The target is a bacterial copper chaperone, a member of a class of proteins that bind copper and deliver it to partners.

Target sequence: MKKTIFLLLMLLTAAVQADESKPWVDMINCPICNNVTAEEGLAENMTWEHQLTATGMVSSFTVKPEFMPHFKRAKAGMKEKIDLVMAGDKLDICGYCTSVTDLLKVGVKADNVITKGSDVMVLSSIDAEMIKKIHAHGQATIDFLK

The starting design is a 73-residue minibinder: GKRIDIKEMEEKLKASPDFNELSEEDKRELLEYVRKYAYDGSYQSIQKAAVRVVQDLGSKVFKVLEKVIKELQ

Backbone model:
Amino acid sequence: MKKTIFLLLMLLTAAVQADESKPWVDMINCPICNNVTAEEGLAENMTWEHQLTATGMVSSFTVKPEFMPHFKRAKAGMKEKIDLVMAGDKLDICGYCTSVTDLLKVGVKADNVITKGSDVMVLSSIDAEMIKKIHAHGQATIDFLK
Amino acid sequence: GKRIDIKEMEEKLKASPDFNELSEEDKRELLEYVRKYAYDGSYQSIQKAAVRVVQDLGSKVFKVLEKVIKELQ
């Protein structure tokens, strides 16, 4: 009796929390994402693309050469905030940043490849359940950006 | 979550000095993006609009929208 009522209340609270979900990407209030928009001209002079792979996903940022210094500053500011989250600070970050840091915390492999005009992040795992989580993250990002 | 009234957002945009300094094309396009992407006033839809505005219309137009969004939050 009390266990059944508790489970029903947990389901009700989950539904209420879904109505208050954070936006997936928040270029205004997320202290990680807003590093991009703090650099005047950067966002409109870069692209970011996401693709699922068999073992995870690829995210790439392509930046016009004259805006590479802006991108590097934004990355440094983002890294500073990501390091705080990974160390346990409870920053009020968007769904995308929450999702990617959660994946890193559970041991998803992240590789970065930096080229002359691109920054490519590869998320991967050999664990089928982790691959499903990476795919859910990537699909949510693709859907948001459509 | 709190929802923003899109008609209120449009009225605040039109009243903004920064909006009124935009080109006529930028004014028209910003309002079109708000109507298209932020139509239900949810935080998700508003941020979709913000991302599309900064990507397609640029930082100057984005800052006009950002200021109004912060006032309505």

The target's site comprises a loop from Pro23 to Asn29, a stretch from Thr37 to Glu44, and the C-terminal end around Phe144. It mixes hydrophobic side chains with acidic ones and exposed backbone, and the binder meets it mainly with helices 4 and 5. All structures and binding outcomes here come from prediction, and none has been measured. Each variant is built on and compared with the parent, the best design so far.

## Variant 1: Arg52→His and Gln55→Lys

With these two mutations in helix 4, the binder is predicted to bind better. Arg52 only grazes the target's Leu145 and Lys146, whereas His52 hydrogen bonds to the Lys146 backbone. Position 55 stays peripheral, brushing the target's Glu44, Met46 and Trp48 instead of Ala43 and Glu44. Elsewhere, binder Tyr43 gains a hydrogen bond to target Asn29, and binder Gln47 loses contact with target Val25. The histidine's bond or a positive charge near Glu44 could help, but neither mutation is tested alone. Both carry forward in the new parent.

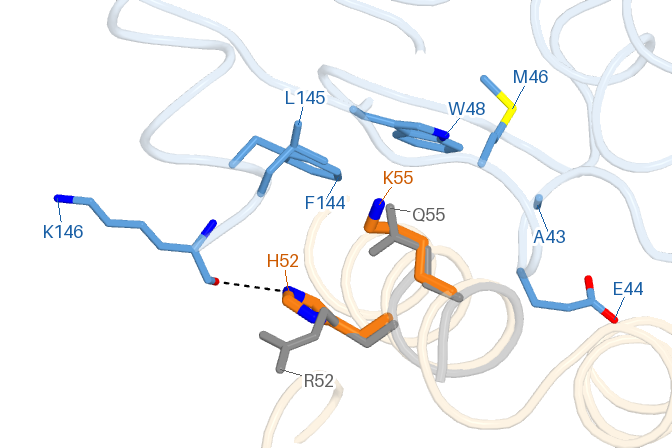
Arg52→His and Gln55→Lys near target Glu44, Trp48, Leu145 and Lys146, with old side chains in gray, new ones in orange and target residues in blue. Throughout, dashed lines are the polar contacts of just the one model drawn; the text follows the consensus of the predictions, so the two can differ.

## Variant 2: Val51→Glu

The modelled interaction gets weaker when Val51, in helix 4, becomes glutamate. The valine rests against the target's Val25, while the glutamate lies against Phe144 and Leu145. Placing a carboxylate among hydrophobic side chains probably costs hydration without supplying a polar partner. Val51 stays.

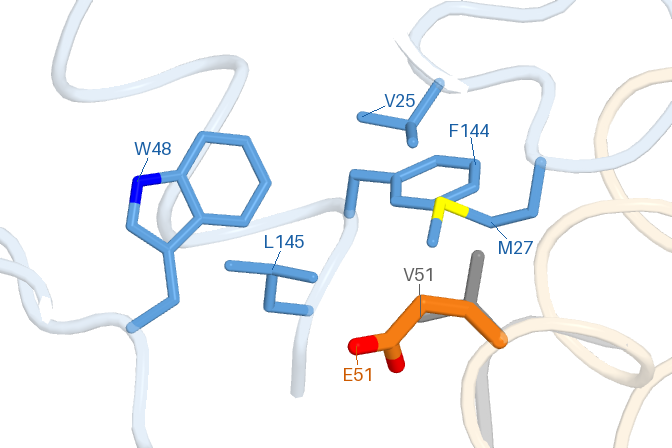
Val51→Glu among target Val25, Met27, Trp48, Phe144 and Leu145.

## Variant 3: Glu66→Tyr

Tyrosine at position 66 of helix 5 is predicted to bind worse. Both residues pack against the target's Ile28. The binder's His52 and Lys70 gain hydrogen bonds to the target's Leu145 backbone and Asn29, respectively, but binder Phe62 loses its contact with target Met27. The added ring may disturb the neighbouring phenylalanine's fit. The parent keeps Glu66.

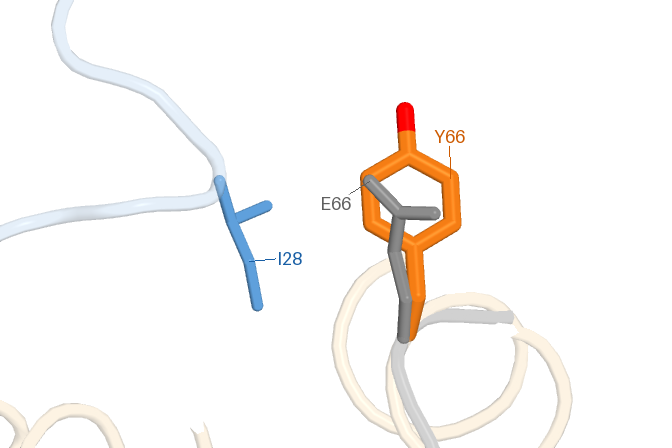
Glu66→Tyr beside target Ile28.

## Variant 4: Phe62→Ile

This helix 5 mutation makes the modelled interaction much weaker. Phe62 spans the target's Met27, Ile28 and Thr37, and isoleucine reaches only Thr37. Binder Ile69 also loses target Ile28, and binder Gln47 loses its hydrogen bond to target Asp26, although binder Gln44 picks up target Pro23. Hydrophobicity alone appears insufficient here, since the smaller, branched side chain cannot cover the same surface as the ring. Phe62 is retained.

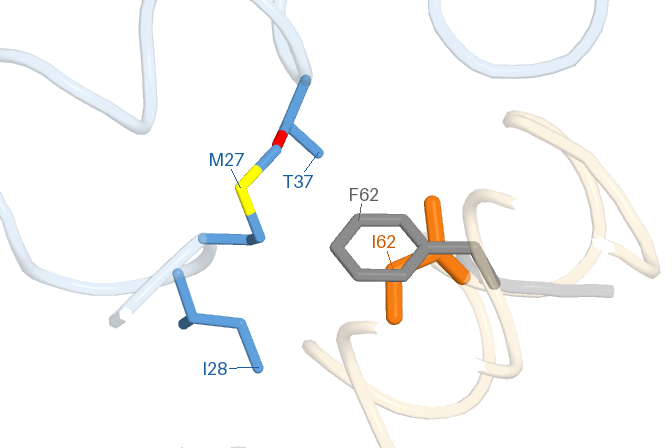
Phe62→Ile facing target Met27, Ile28 and Thr37.

## Variant 5: Gln44→Phe and His52→Trp

Carrying these two mutations in helix 4, the variant is predicted to bind far worse. Gln44 hydrogen bonds to the target's Trp24 backbone and packs against Phe144. Phenylalanine keeps Phe144 and adds Pro23, but cannot make the bond. Likewise, Trp52 rests on the target's Lys146 without the histidine's backbone hydrogen bond. Extra aromatic surface seems a poor exchange for these polar contacts, though the loss cannot be divided between the mutations. Neither is kept.

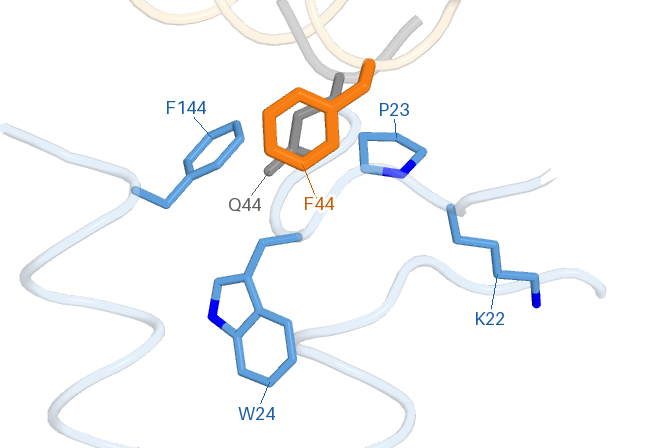
Gln44→Phe near target Lys22, Pro23, Trp24 and Phe144.

## Variant 6: His52→Asp and Phe62→Ile

The modelled interaction becomes far weaker with this pair. No reliable bound arrangement emerges, so the new contacts cannot be read. In the parent, His52 bonds to the target's Lys146 backbone and Phe62 covers Met27, Ile28 and Thr37. Because Phe62→Ile causes a large loss by itself, the result says little about aspartate at 52. The parent stands.

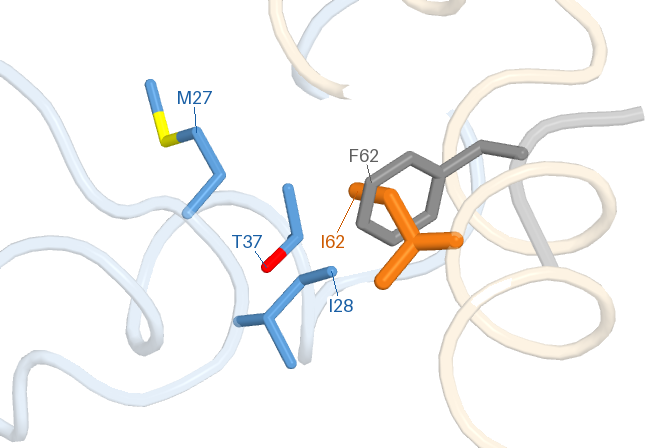
Phe62→Ile near target Met27, Ile28 and Thr37, with the variant laid onto the parent's pose.

## Variant 7: Gly58→Ser

With serine in the loop before helix 5, the binder is predicted to bind worse. Both residues merely skim the target's Glu44, and binder His52 gains a hydrogen bond to the target's Leu145 backbone, so the contacts do not explain the decline. Glycine may allow a turn that is less comfortable for serine. Gly58 remains.

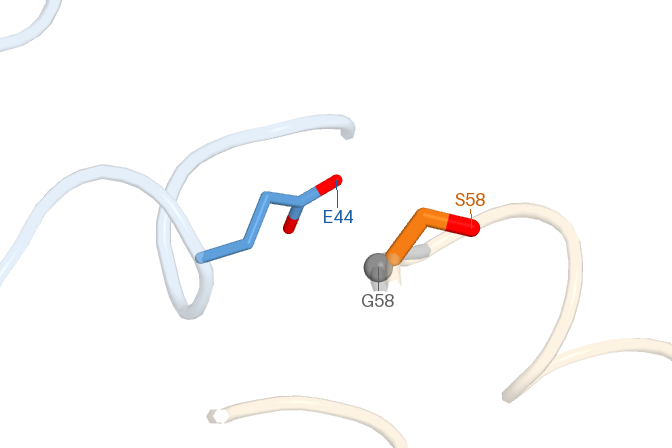
Gly58→Ser next to target Glu44.

## Variant 8: Lys55→Leu

Leucine at this helix 4 position leaves the modelled interaction much weaker. The lysine lightly touches the target's Glu44, Met46 and Trp48, while leucine packs against Ala43. Changes spread along the helix: binder Gln44 trades target Phe144 for Pro23, and binder Gln47 loses its hydrogen bonds to target Asp26 and Met27. New contacts from binder Val51 and His52, to target Met27 and Leu145 respectively, do not compensate. Leucine may shift how the helix sits, and it also removes a positive charge near an acidic residue. Lys55 stays.

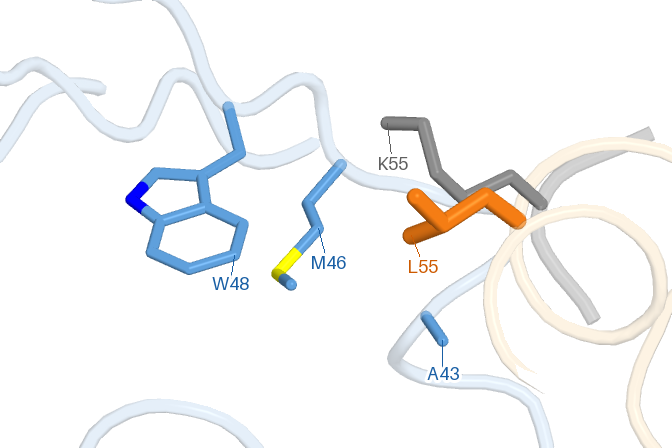
Lys55→Leu near target Ala43, Met46 and Trp48.

## Variant 9: Gln47→Met

The variant with methionine at 47, in helix 4, is predicted to bind better. Gln47 packs against the target's Pro23, Asp26 and Ile28, and hydrogen bonds to Asp26 and the Met27 backbone. Methionine keeps the packing and gives up the bonds. A flexible, nonpolar chain probably suits this spot because it is cheaper to shield from water than an amide, whose bonds may barely repay that cost. Met47 joins the parent.

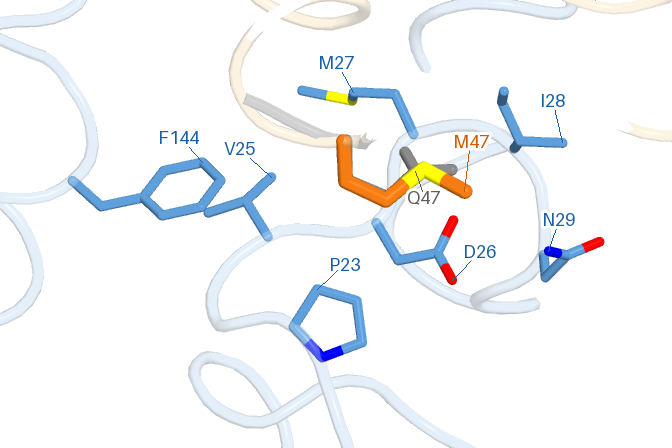
Gln47→Met against the target loop bearing Pro23, Asp26, Met27 and Ile28.

## Variant 10: Arg3→His and Ser59→Arg

Together these mutations leave the modelled interaction about the same. Position 3, in the N-terminal loop, shifts from grazing the target's Asp19 to grazing Glu20. Ser59, in helix 5, packs against the target's Glu40, hydrogen bonds to the Gly41 backbone, and bonds to Glu44 through both backbone and side chain. Arginine keeps the Glu40 packing and its backbone bond to Glu44, and replaces the other bonds with one to the Thr37 backbone. That may be an even trade. Neither mutation is adopted.

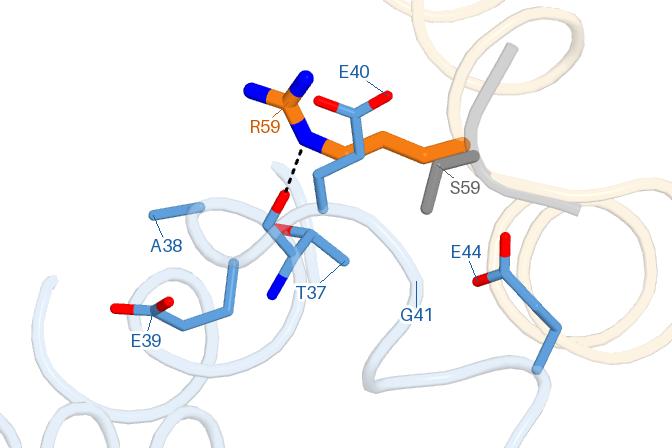
Ser59→Arg near target Thr37, Glu40, Gly41 and Glu44.

## Variant 11: Ser59→Val

Valine at the same helix 5 position is predicted to bind worse. Like arginine, it retains the packing on target Glu40 and the backbone bond to Glu44, but it offers nothing in place of serine's other hydrogen bonds. This polar patch seems to favor a side chain that can donate one. The parent keeps Ser59.

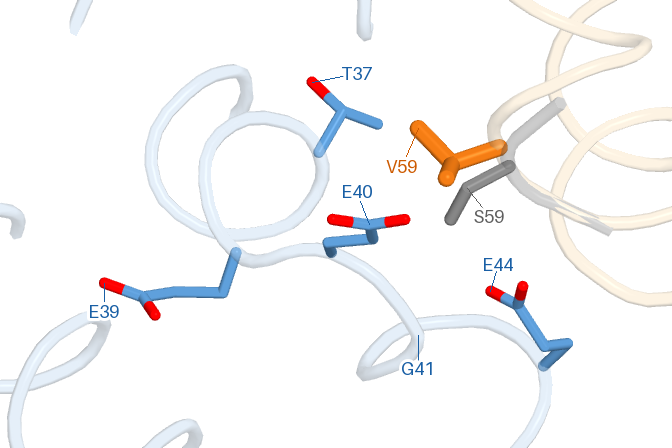
Ser59→Val near target Glu40, Gly41 and Glu44.

## Variant 12: Tyr43→Met

The modelled interaction gets stronger when Tyr43, in helix 4, becomes methionine. Tyrosine packs against the target's Pro23 and hydrogen bonds to Asp26 and Asn29, whereas methionine only brushes Pro23. Binder Val51 also loses its packing on target Val25 and Trp48. These losses do not account for an improvement, though a slimmer side chain might let the helix settle more easily. Met43 is carried forward.

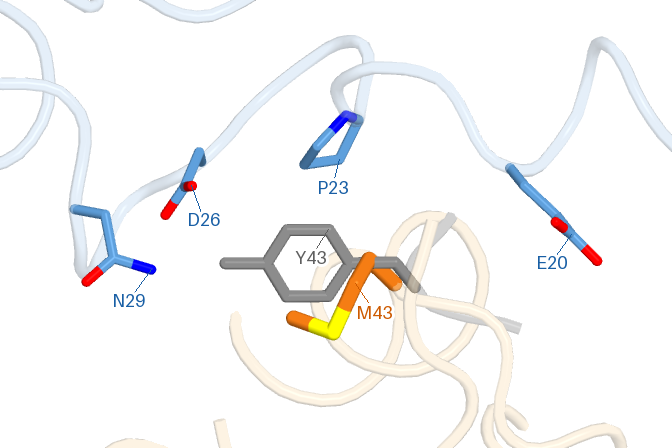
Tyr43→Met near target Pro23, Asp26 and Asn29.

## Variant 13: Lys48→Gln

Glutamine at position 48 of helix 4 is predicted to bind about as well as lysine. Both lie against the target's Phe144, and the hydrogen bond moves from the backbone of Lys146 to that of Phe144. A long polar side chain appears sufficient, with or without charge. Lys48 stays.

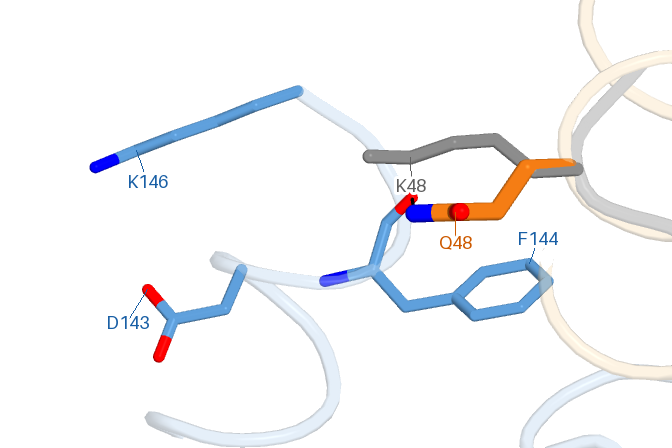
Lys48→Gln near target Asp143, Phe144 and Lys146.

## Variant 14: Gln44→Phe and Gln73→Asn

With these mutations, in helix 4 and at the binder's C-terminus, the variant is predicted to bind far worse. Its placement on the target is too uncertain to assign contacts. In the parent, Gln44 bonds to the target's Trp24 backbone and packs against Phe144, while Gln73 bonds to Asn29. Both variants containing Phe44 fare very poorly, which casts suspicion on it, but each includes a second mutation. Both glutamines remain.

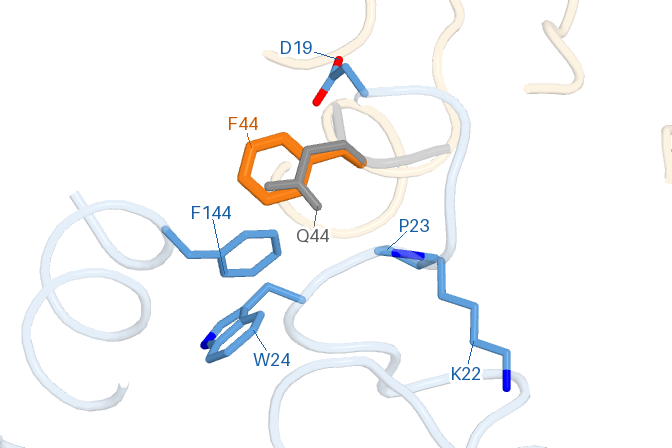
Gln44→Phe near target Pro23, Trp24 and Phe144, with the variant laid onto the parent's pose.

## Variant 15: Ser42→Asp

The modelled interaction is essentially unchanged by this mutation in the loop before helix 4. Serine has no consistent target contact, and aspartate brings a negative charge close to the target's Glu20. Water may screen the repulsion at this edge of the site. Ser42 is retained.

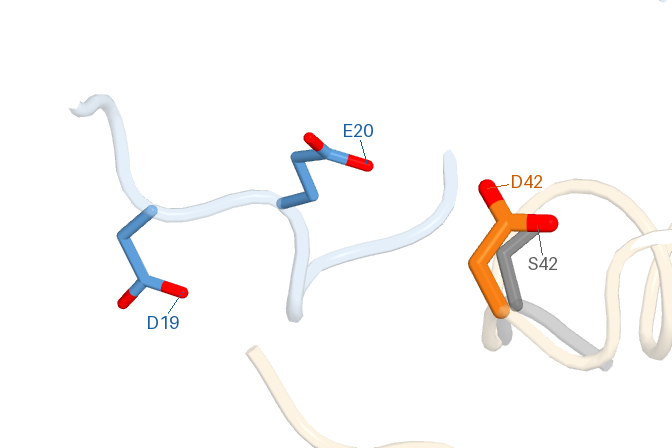
Ser42→Asp near target Asp19 and Glu20.

## Variant 16: Arg3→His

On its own, this N-terminal mutation is predicted to make no real difference to binding. Neither residue keeps a steady contact with the target. This suggests that Ser59→Arg, its earlier partner, is also roughly neutral. The parent keeps Arg3.

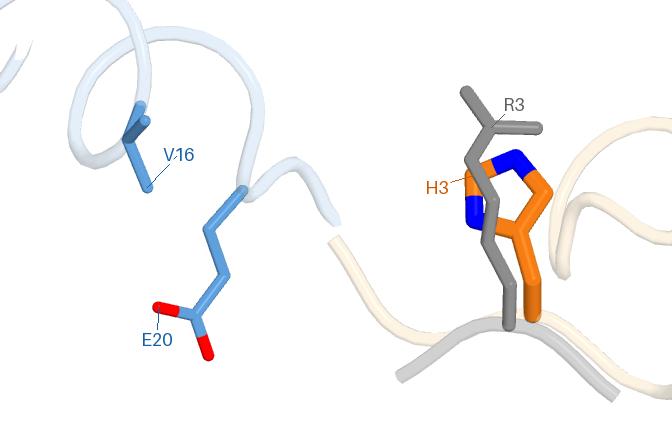
Arg3→His with target Val16 and Glu20.

## The resulting design

The best design overall is variant 12, which carries Tyr43→Met, Gln47→Met, Arg52→His and Gln55→Lys. It is predicted to bind far better than the starting design, and its interface is modelled with confidence.

Final sequence: GKRIDIKEMEEKLKASPDFNELSEEDKRELLEYVRKYAYDGSMQSIMKAAVHVVKDLGSKVFKVLEKVIKELQ

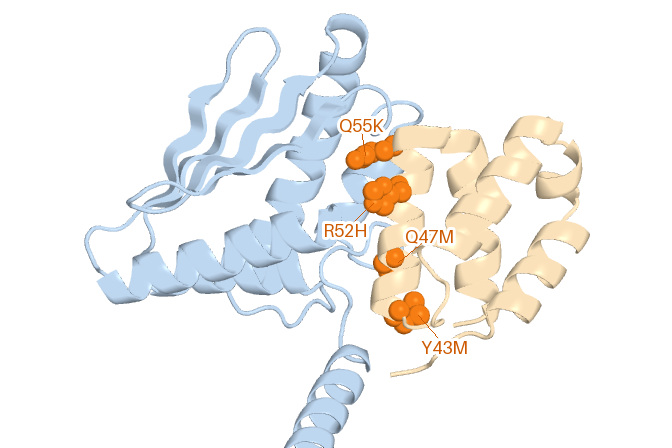
The whole final complex, with the target in pale blue, the binder in pale orange and the side chains that differ from the start as orange spheres.

## What this target wants

The predictions favor hydrophobic cover over the target's Pro23 to Ile28 loop. Binder Phe62 supplies a broad ring across Met27, Ile28 and Thr37, and Met47 a flexible nonpolar chain against Pro23, Asp26 and Ile28. Binder Glu66, Ile69 and Lys70 further enclose target Ile28, while Val54 rests on target Thr37 and Ala43. Methionine is also preferred to tyrosine at binder position 43, despite making little contact.

Around this core, the models favor polar side chains that reach the target's backbone: Gln44 toward Trp24, lysine or glutamine at 48 beside Phe144, and a donor such as serine at 59 near Gly41 and Glu44. The final model also pairs binder Lys63 with target Glu40 in a salt bridge and binder Gln73 with target Asn29, though neither contact is tested alone. His52 and Lys55 are favored as a pair.

On the binder, the predictions argue against isoleucine at 62, glutamate at 51, leucine at 55, valine at 59, tyrosine at 66 and serine at 58. Bulky aromatics at 44 and 52 are suspect, although they appear only in double mutants. Extra hydrogen bonds are no guarantee of better predicted binding here, since the mutations at 43 and 47 both improve it while giving some up.